Designing a minibinder against an Emticicia DUF4097 protein

The target was a DUF4097 domain-containing protein from Emticicia, possibly a single domain of it. Its site comprised a row of short loops rich in serine and glycine, the adjoining strands, and a region bearing several tryptophans.

Target sequence: MKKLRLLFVTALSAISISYAQDKESPYFVKTYRSAEIQNVNVRTSGGSISVIGQEGSEARVEIYVKPNNWNGSSLSKSEIEERLREYELSVKKEGSTIYCVARRKNESGWNNWKKSLNISFKIYSPEKISTDLQTSGGGITLKDLTGNLSFSTSGGGLKLYNLGGNIKGRTSGGGIDITDSRDNIDVSTSGGGIDATNCKGDIRLVTSGGGLRLKRLNGMVKASTSGGGIRAEEIGGEFITSTSGGSIHLEDITASVKASTSGGGIHADIKSLGKYLSLSTSAGSITVRMPLDKGMNLDLDANRVRVPEIRNFNGRIEKDRVRGSVNGGGIPVTMDANSGSISIND

Starting minibinder, 91 residues: MIEIEPLEEGRLLATAERDGQKLRVYYERIDGFLDFTVLLIEDGKLINILTVELSEKGKPRGIYVYEEAREYVPKLDMELVKEIVREVLSV

Predicted starting complex, target first:
Amino acid sequence: MKKLRLLFVTALSAISISYAQDKESPYFVKTYRSAEIQNVNVRTSGGSISVIGQEGSEARVEIYVKPNNWNGSSLSKSEIEERLREYELSVKKEGSTIYCVARRKNESGWNNWKKSLNISFKIYSPEKISTDLQTSGGGITLKDLTGNLSFSTSGGGLKLYNLGGNIKGRTSGGGIDITDSRDNIDVSTSGGGIDATNCKGDIRLVTSGGGLRLKRLNGMVKASTSGGGIRAEEIGGEFITSTSGGSIHLEDITASVKASTSGGGIHADIKSLGKYLSLSTSAGSITVRMPLDKGMNLDLDANRVRVPEIRNFNGRIEKDRVRGSVNGGGIPVTMDANSGSISIND
Amino acid sequence: MIEIEPLEEGRLLATAERDGQKLRVYYERIDGFLDFTVLLIEDGKLINILTVELSEKGKPRGIYVYEEAREYVPKLDMELVKEIVREVLSV
């Protein structure tokens, strides 16, 4: 008799496959015609928001529901549905806009956070799209989008890949990673750091406590922090950067540079001069490697200034000051290390 | 002692230290709610621990813990966090 049926009891592998439930499947899916969609508006509190651009005729909203970080365990569908009664959850289209909302209906209390749900939205949209995305605790991920992209969280991170158009993002505690993006970039955090790689256009990067790590940026780049350090390499165009307490480290720069700090030092490796070079610090020192083979006007002030022997120099070299023209003048080069030293090498 | 510094657009930074634990707390309004993002200063580094979301009446709606910071939650002085929230909301 059918021992073949006992071999299907090797569906004990199904118990092993139930461990694969760590690979999430969505709680809810809704689809729309891509041609009808021009905007995405998402509001959630604890969950993350992802918007991924794609080609094709379908736009898709996936909803994921997880317990709020309490141990990574999954919940049964009936347990999720029981807890969801405390939430307003909707996905709808009005005109050309997809609206997604996940909100707790009532206040919880300081001790009830373990019963909270993180309700996340993953949206596959047209590549040309506008977004308005807000969460309190979740991260925001945008990929392969062009349009008017606005997004904010309080504590989550921002992960931004291959974006174009008008990009405006903000977090308070999270870090920001932006890569392969262009046109108009305006991203800020307060406590987190900002990593920006391979971006071009008008770029504004602001944090308060975190550091800035910048690589392969081109265009008008403005980057500031208060307490963090700044490390930048392979920057072209114009680069305006500042911190208060941190140090500034620049490598392989072909940009026009204005860099300033108060408490830290400045180290700069200038591969080629732009239209100007301006470096200043109050308490730190300035160390620069730069070419001296172009026409420039030097204006260097510090407690001590060291320069190499400069050919075709017309001006004054003193212990604490260098003023003059190199090769007939041209590019303004100013450095001020109010309480420190300046060292230039070629 | 809780020191409060105004930031742009109505945001605030509160800093406090108690029993060797140093906290930075960022306050802001998002979508009509009051959000407090709590960072721990440890060995000169900022560690993002959690965000408390309050109603406009100042009552908790959710507390969102970041996975990388989960080990810090039992050590976090939650009474100090609550004191910071009260102090910020009294401004």

All structures and outcomes here were computed, not measured, and real binding may differ. Each candidate was built on the reference, the best design so far, and compared with it.

The first candidate combined R61Y and Y66N. Binder Arg61, on strand 6, hydrogen-bonded to the backbone of target Arg104 and touched Glu107, while binder loop residue Tyr66 covered target Gly137 and Gly155. The pair ranked better and became the reference. Tyr61 lay against target Asn106 and Glu107, and Asn66 had no lasting contact. A ring may have suited that loop, but neither swap was tested alone.

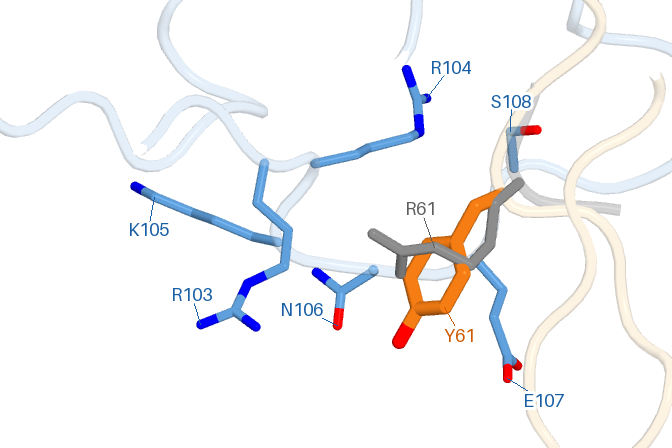
R61Y, with the old side chain in gray, the new one in orange and target residues Arg103 to Ser108 in blue. The close-ups each come from a single predicted structure, whose polar contacts are dashed; the text counts only contacts that most of the models share.

Next came T51S and Y61F. Binder Thr51, on strand 5, grazed target Ser136, Gly137, Ser154 and Gly155, while Tyr61 met target Asn106 and Glu107. This candidate ranked far worse. Phe61 still lay along the same loop, Ser51 reached only target Ser136 and Gly137, and binder Thr37 lost its hydrogen bond to target Ser154. These modest changes did not explain so large a drop.

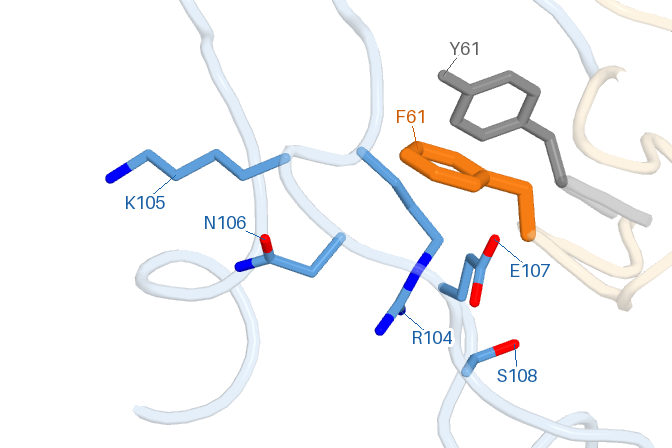
Y61F beside target Arg104 to Ser108.

P60R and I63V changed two binder residues touching target Trp110: Ile63 on strand 6, and loop residue Pro60, whose backbone also bonded to target Ser108 and Gly109. The swaps were computed to be strongly unfavorable. Arg60 lost those bonds, and neither new residue lay against Trp110, although Val63 kept target Trp113. The hold on this target loop had probably loosened.

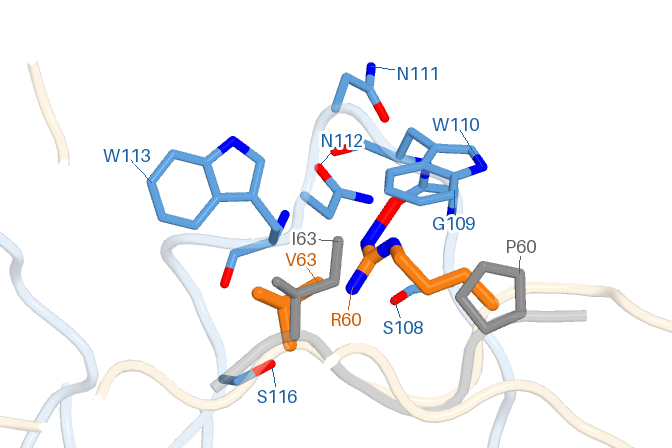
P60R and I63V near target Ser108, Gly109, Trp110 and Trp113.

On binder helix 2, K82V and V85W replaced residues resting against target Trp110. They were predicted to be harmless but no improvement, and were not kept. Both retained that contact, and Trp85 also reached target Trp113. Binder Val52 and Ile63 lost Trp110, however, suggesting that the packing was merely redistributed.

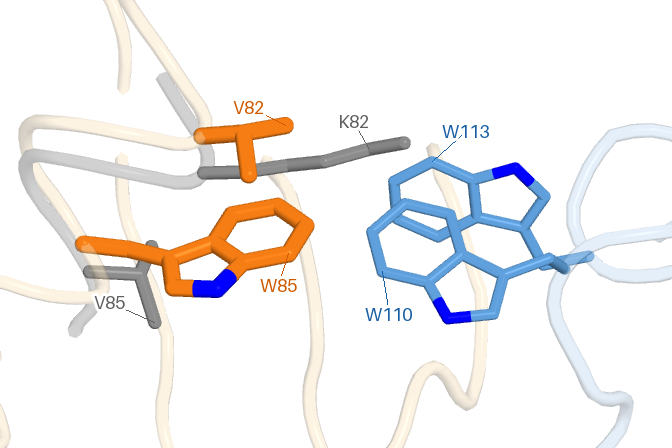
V85W and K82V with target Trp110 and Trp113.

Another candidate paired L46F on strand 5 with V73L on helix 1. Binder Leu46 only brushed target Gly191, as Val73 did target Trp113. The ranking hardly moved, and the reference stood. The larger Phe46 and Leu73 reached target Gly209 and Trp70, respectively, but the extra contact apparently added little.

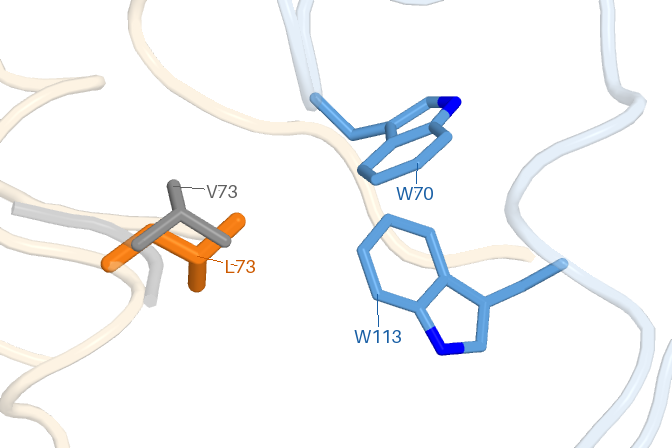
V73L near target Trp70 and Trp113.

I30H and Y64N followed. Binder Ile30, on strand 3, skimmed the target around Gln134 and Ser154, and Tyr64, on strand 6, covered target Ser45 and Gly46. Together the swaps were predicted to diminish binding. His30 hydrogen-bonded to Gln134 and Ser154, while Asn64 touched target Gly46 and Gly137. The new bonds may not have repaid the cost of burying polar groups and removing a ring.

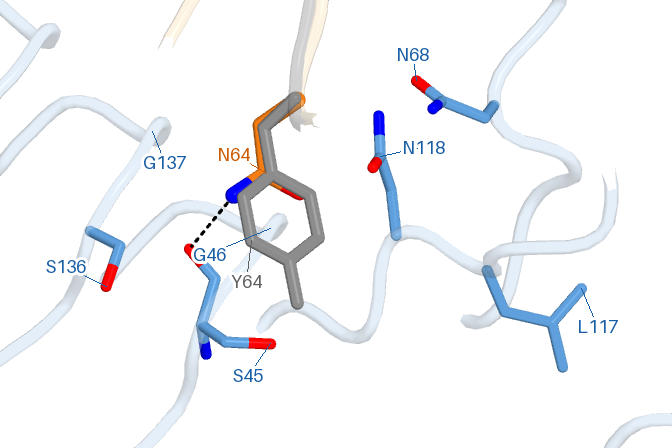
Y64N among target Ser45, Gly46, Ser136 and Gly137.

P60V and Y64F altered the binder proline beside target Ser108 to Trp110 and the tyrosine over target Ser45 and Gly46. The result was computed to be favorable, and both swaps were carried forward. Val60 preserved proline's backbone bonds and packing, which arginine had not. Phe64 extended onto target Ser136 and Gly137. Glycine leaves the backbone exposed, so a nonpolar side chain may have fitted closely at either position.

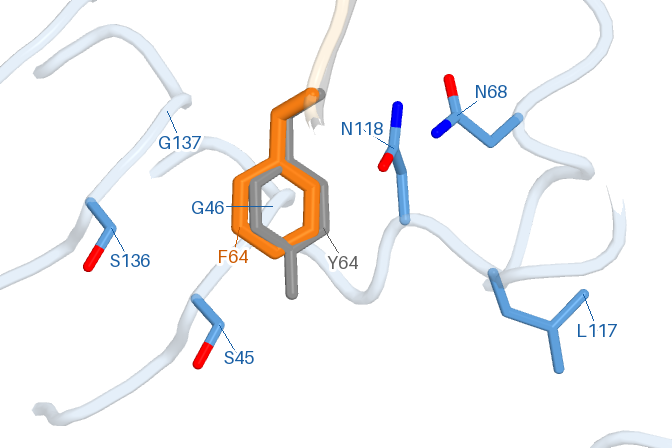
Y64F among target Ser45, Gly46, Ser136 and Gly137.

The next swaps were Y61K and V85F. Binder Tyr61 lay along target Arg104, Asn106 and Glu107, and Val85 adjoined target Trp110. The combination was predicted to be harmful. Lys61 bonded to the Arg104 backbone and touched Glu107, much as the original arginine had, while Phe85 kept Trp110. This fitted a preference for tyrosine over a flexible cation at position 61, though Phe85 could have contributed.

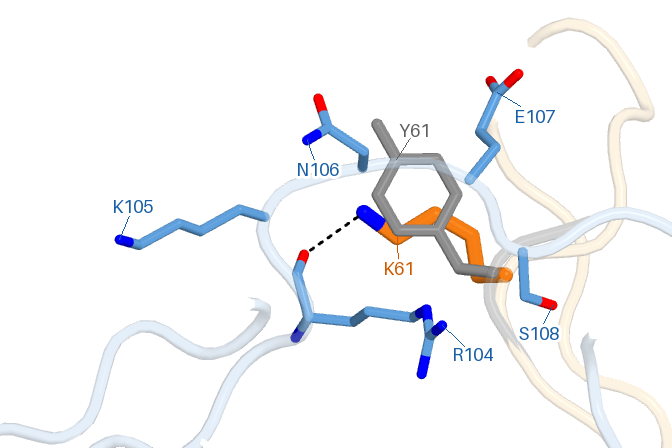
Y61K beside target Arg104 to Ser108.

E28M and I30L both fell on strand 3. Binder Glu28 hydrogen-bonded to target Ser154 and Ser172 and formed a salt bridge with Arg170, while Ile30 contacted target Gln134, Ser152 and Thr153. The pair was predicted to boost binding and became the reference. Met28 lay across target Ser154, Thr171 and Ser172, Leu30 kept Gln134, and binder Glu8 and Arg11 gained polar contacts. Methionine may have filled this space without the cost of stripping water from a charge, but its share was not isolated.

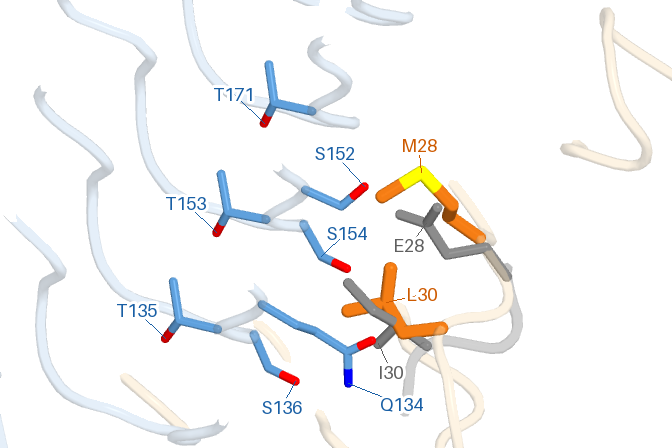
E28M and I30L near target Gln134, Ser152, Ser154 and Thr171.

F33D was then combined with I63S. Binder Phe33, on strand 4, lightly touched target Ser45 and Gln134, and Ile63 sat against target Trp110 and Trp113. The candidate ranked worse. Asp33 found no stable partner, and Ser63 kept Trp113 and a backbone bond to target Asn68 but lost Trp110. Like valine earlier, serine may have been too short to span both rings.

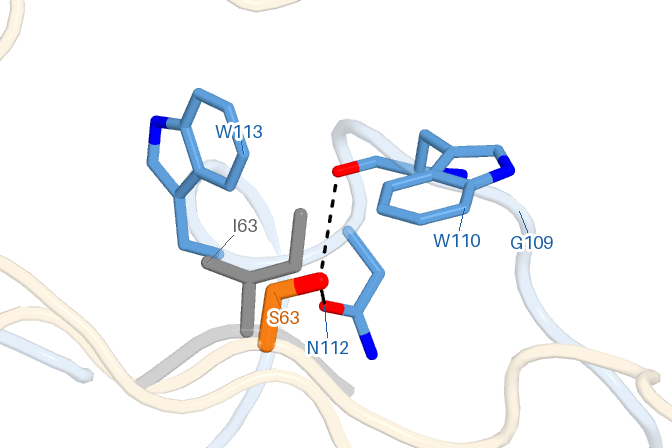
I63S beside target Trp110 and Trp113.

Y26N and M78W involved binder Tyr26, on strand 3 against target Ser190 and Gly191, and Met78, on helix 2 against target Trp110. Their computed effect was neutral, and neither was retained. Asn26 traded Gly191 for a hydrogen bond to the backbone of target Ser172, and Trp78 added target Trp113. Gains and losses may have cancelled.

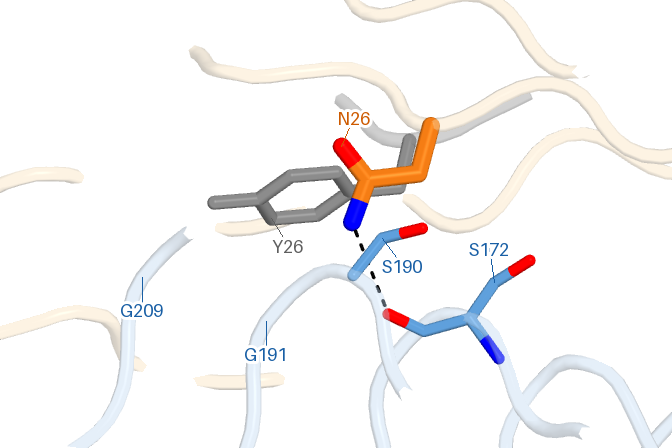
Y26N near target Ser172, Ser190 and Gly191.

N48Y and G62Y introduced two tyrosines. Binder Asn48, on strand 5, bonded to the backbones of target Gly155 and Gly173, while Gly62, on strand 6, scarcely reached target Ser108. The swaps were computed to be unfavorable. Tyr48 exchanged those bonds for one to target Gly137, and Tyr62 made broad contact, including target Ser45, Arg104 and Asn118. Lost bonds or crowding may have outweighed the added surface.

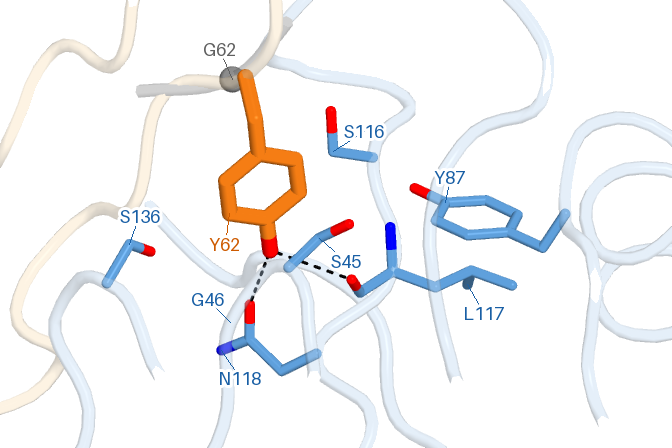
G62Y among target Ser45, Gly46, Ser116, Leu117 and Asn118.

Back on strand 3, Y26L and L30M replaced the binder tyrosine over target Ser190 and Gly191 and the leucine against target Gln134. The candidate ranked level with the reference and was set aside. Leu26 touched target Ser172 and Ser190, and Met30 added target Ser152 and Thr153. Both positions seemed to tolerate different hydrophobic shapes.

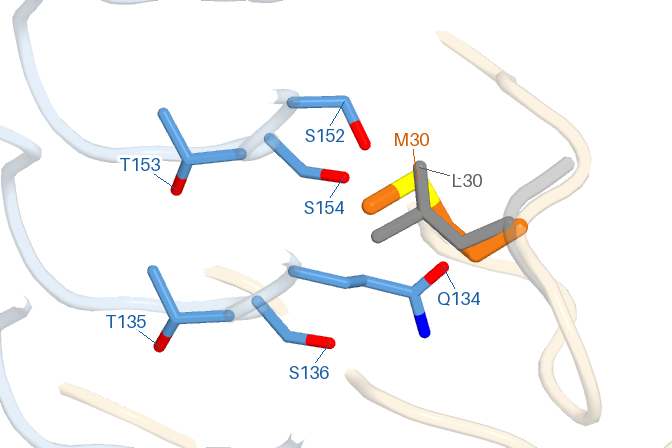
L30M near target Gln134, Ser152 and Thr153.

F64Y was tried with K82E. Binder Phe64 covered target Ser45, Gly46, Ser136 and Gly137, and Lys82 touched target Trp110. The pair was predicted to be harmless, leaving the reference in place. Tyr64 gave up Ser136 and Gly137, while Glu82 kept Trp110. Either ring thus seemed acceptable, hinting that Val60 mattered in the earlier gain, unless Glu82 compensated here.

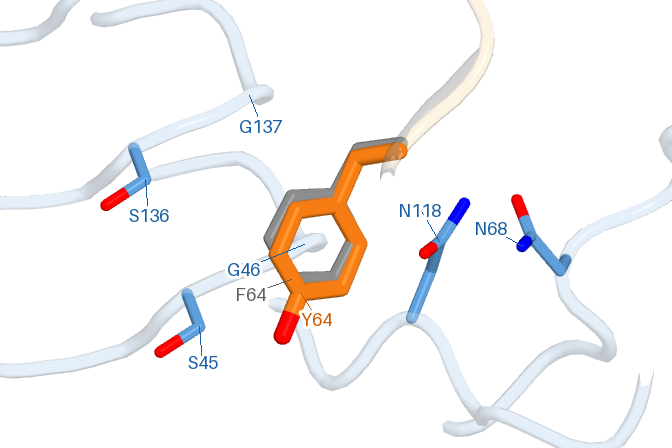
F64Y among target Ser45, Gly46, Ser136 and Gly137.

Y26F and K59T changed binder Tyr26, over target Ser190 and Gly191, and loop residue Lys59, beside target Glu107. The ranking stayed about the same, and the swaps were not adopted. Phe26 matched tyrosine's contacts, and Thr59 added a hydrogen bond to Glu107. Neither the lost hydroxyl nor the new bond appeared decisive.

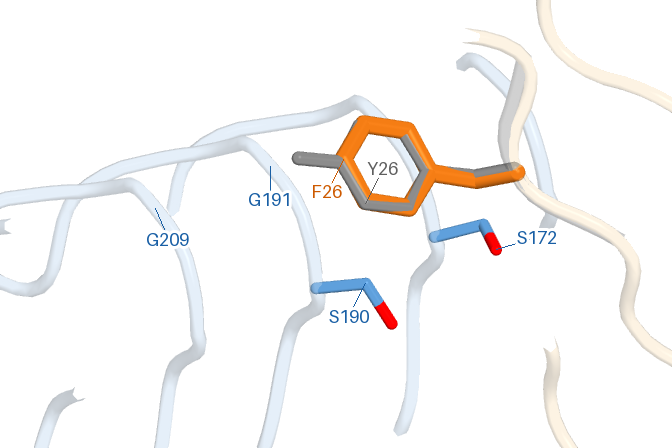
Y26F near target Ser172, Ser190 and Gly191.

The best design carried E28M, I30L, P60V, R61Y, Y64F and Y66N. It ranked far better than the start, and its interface was predicted with confidence.

Final sequence: MIEIEPLEEGRLLATAERDGQKLRVYYMRLDGFLDFTVLLIEDGKLINILTVELSEKGKVYGIFVNEEAREYVPKLDMELVKEIVREVLSV

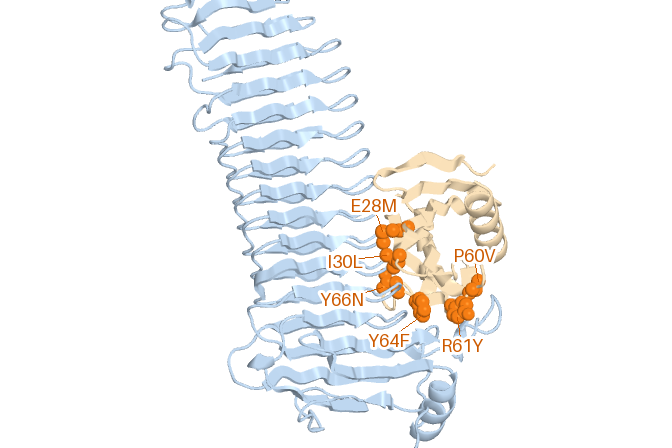
The final complex, with the target in pale blue, the binder in pale orange and side chains that differ from the start as orange spheres.

Because swaps came in pairs, preferences at single positions remained inferences. The predictions favored a hydrophobic cradle for target Trp110 and Trp113, built from binder Val60 and Ile63 with Val52, Val65 and helix 2. They also favored tyrosine at binder position 61, an aromatic ring at 64, and methionine at 28 alongside a nonpolar residue at 30. Binder Asp35, Thr37, Asn48, Thr51 and Glu53 supplied hydrogen bonds to the serine and glycine loops, while Glu8, Glu9 and Asp31 paired with target arginines.

Binder positions 26 and 82 were tolerant, and extra bulk on the helices brought no predicted gain. The changes to avoid, at least in the pairs tested, were above all arginine at 60 with valine at 63, and serine at 51 with phenylalanine at 61. The predictions also disfavored candidates with lysine at 61, small polar residues at 63 or 64, or tyrosines at 48 and 62.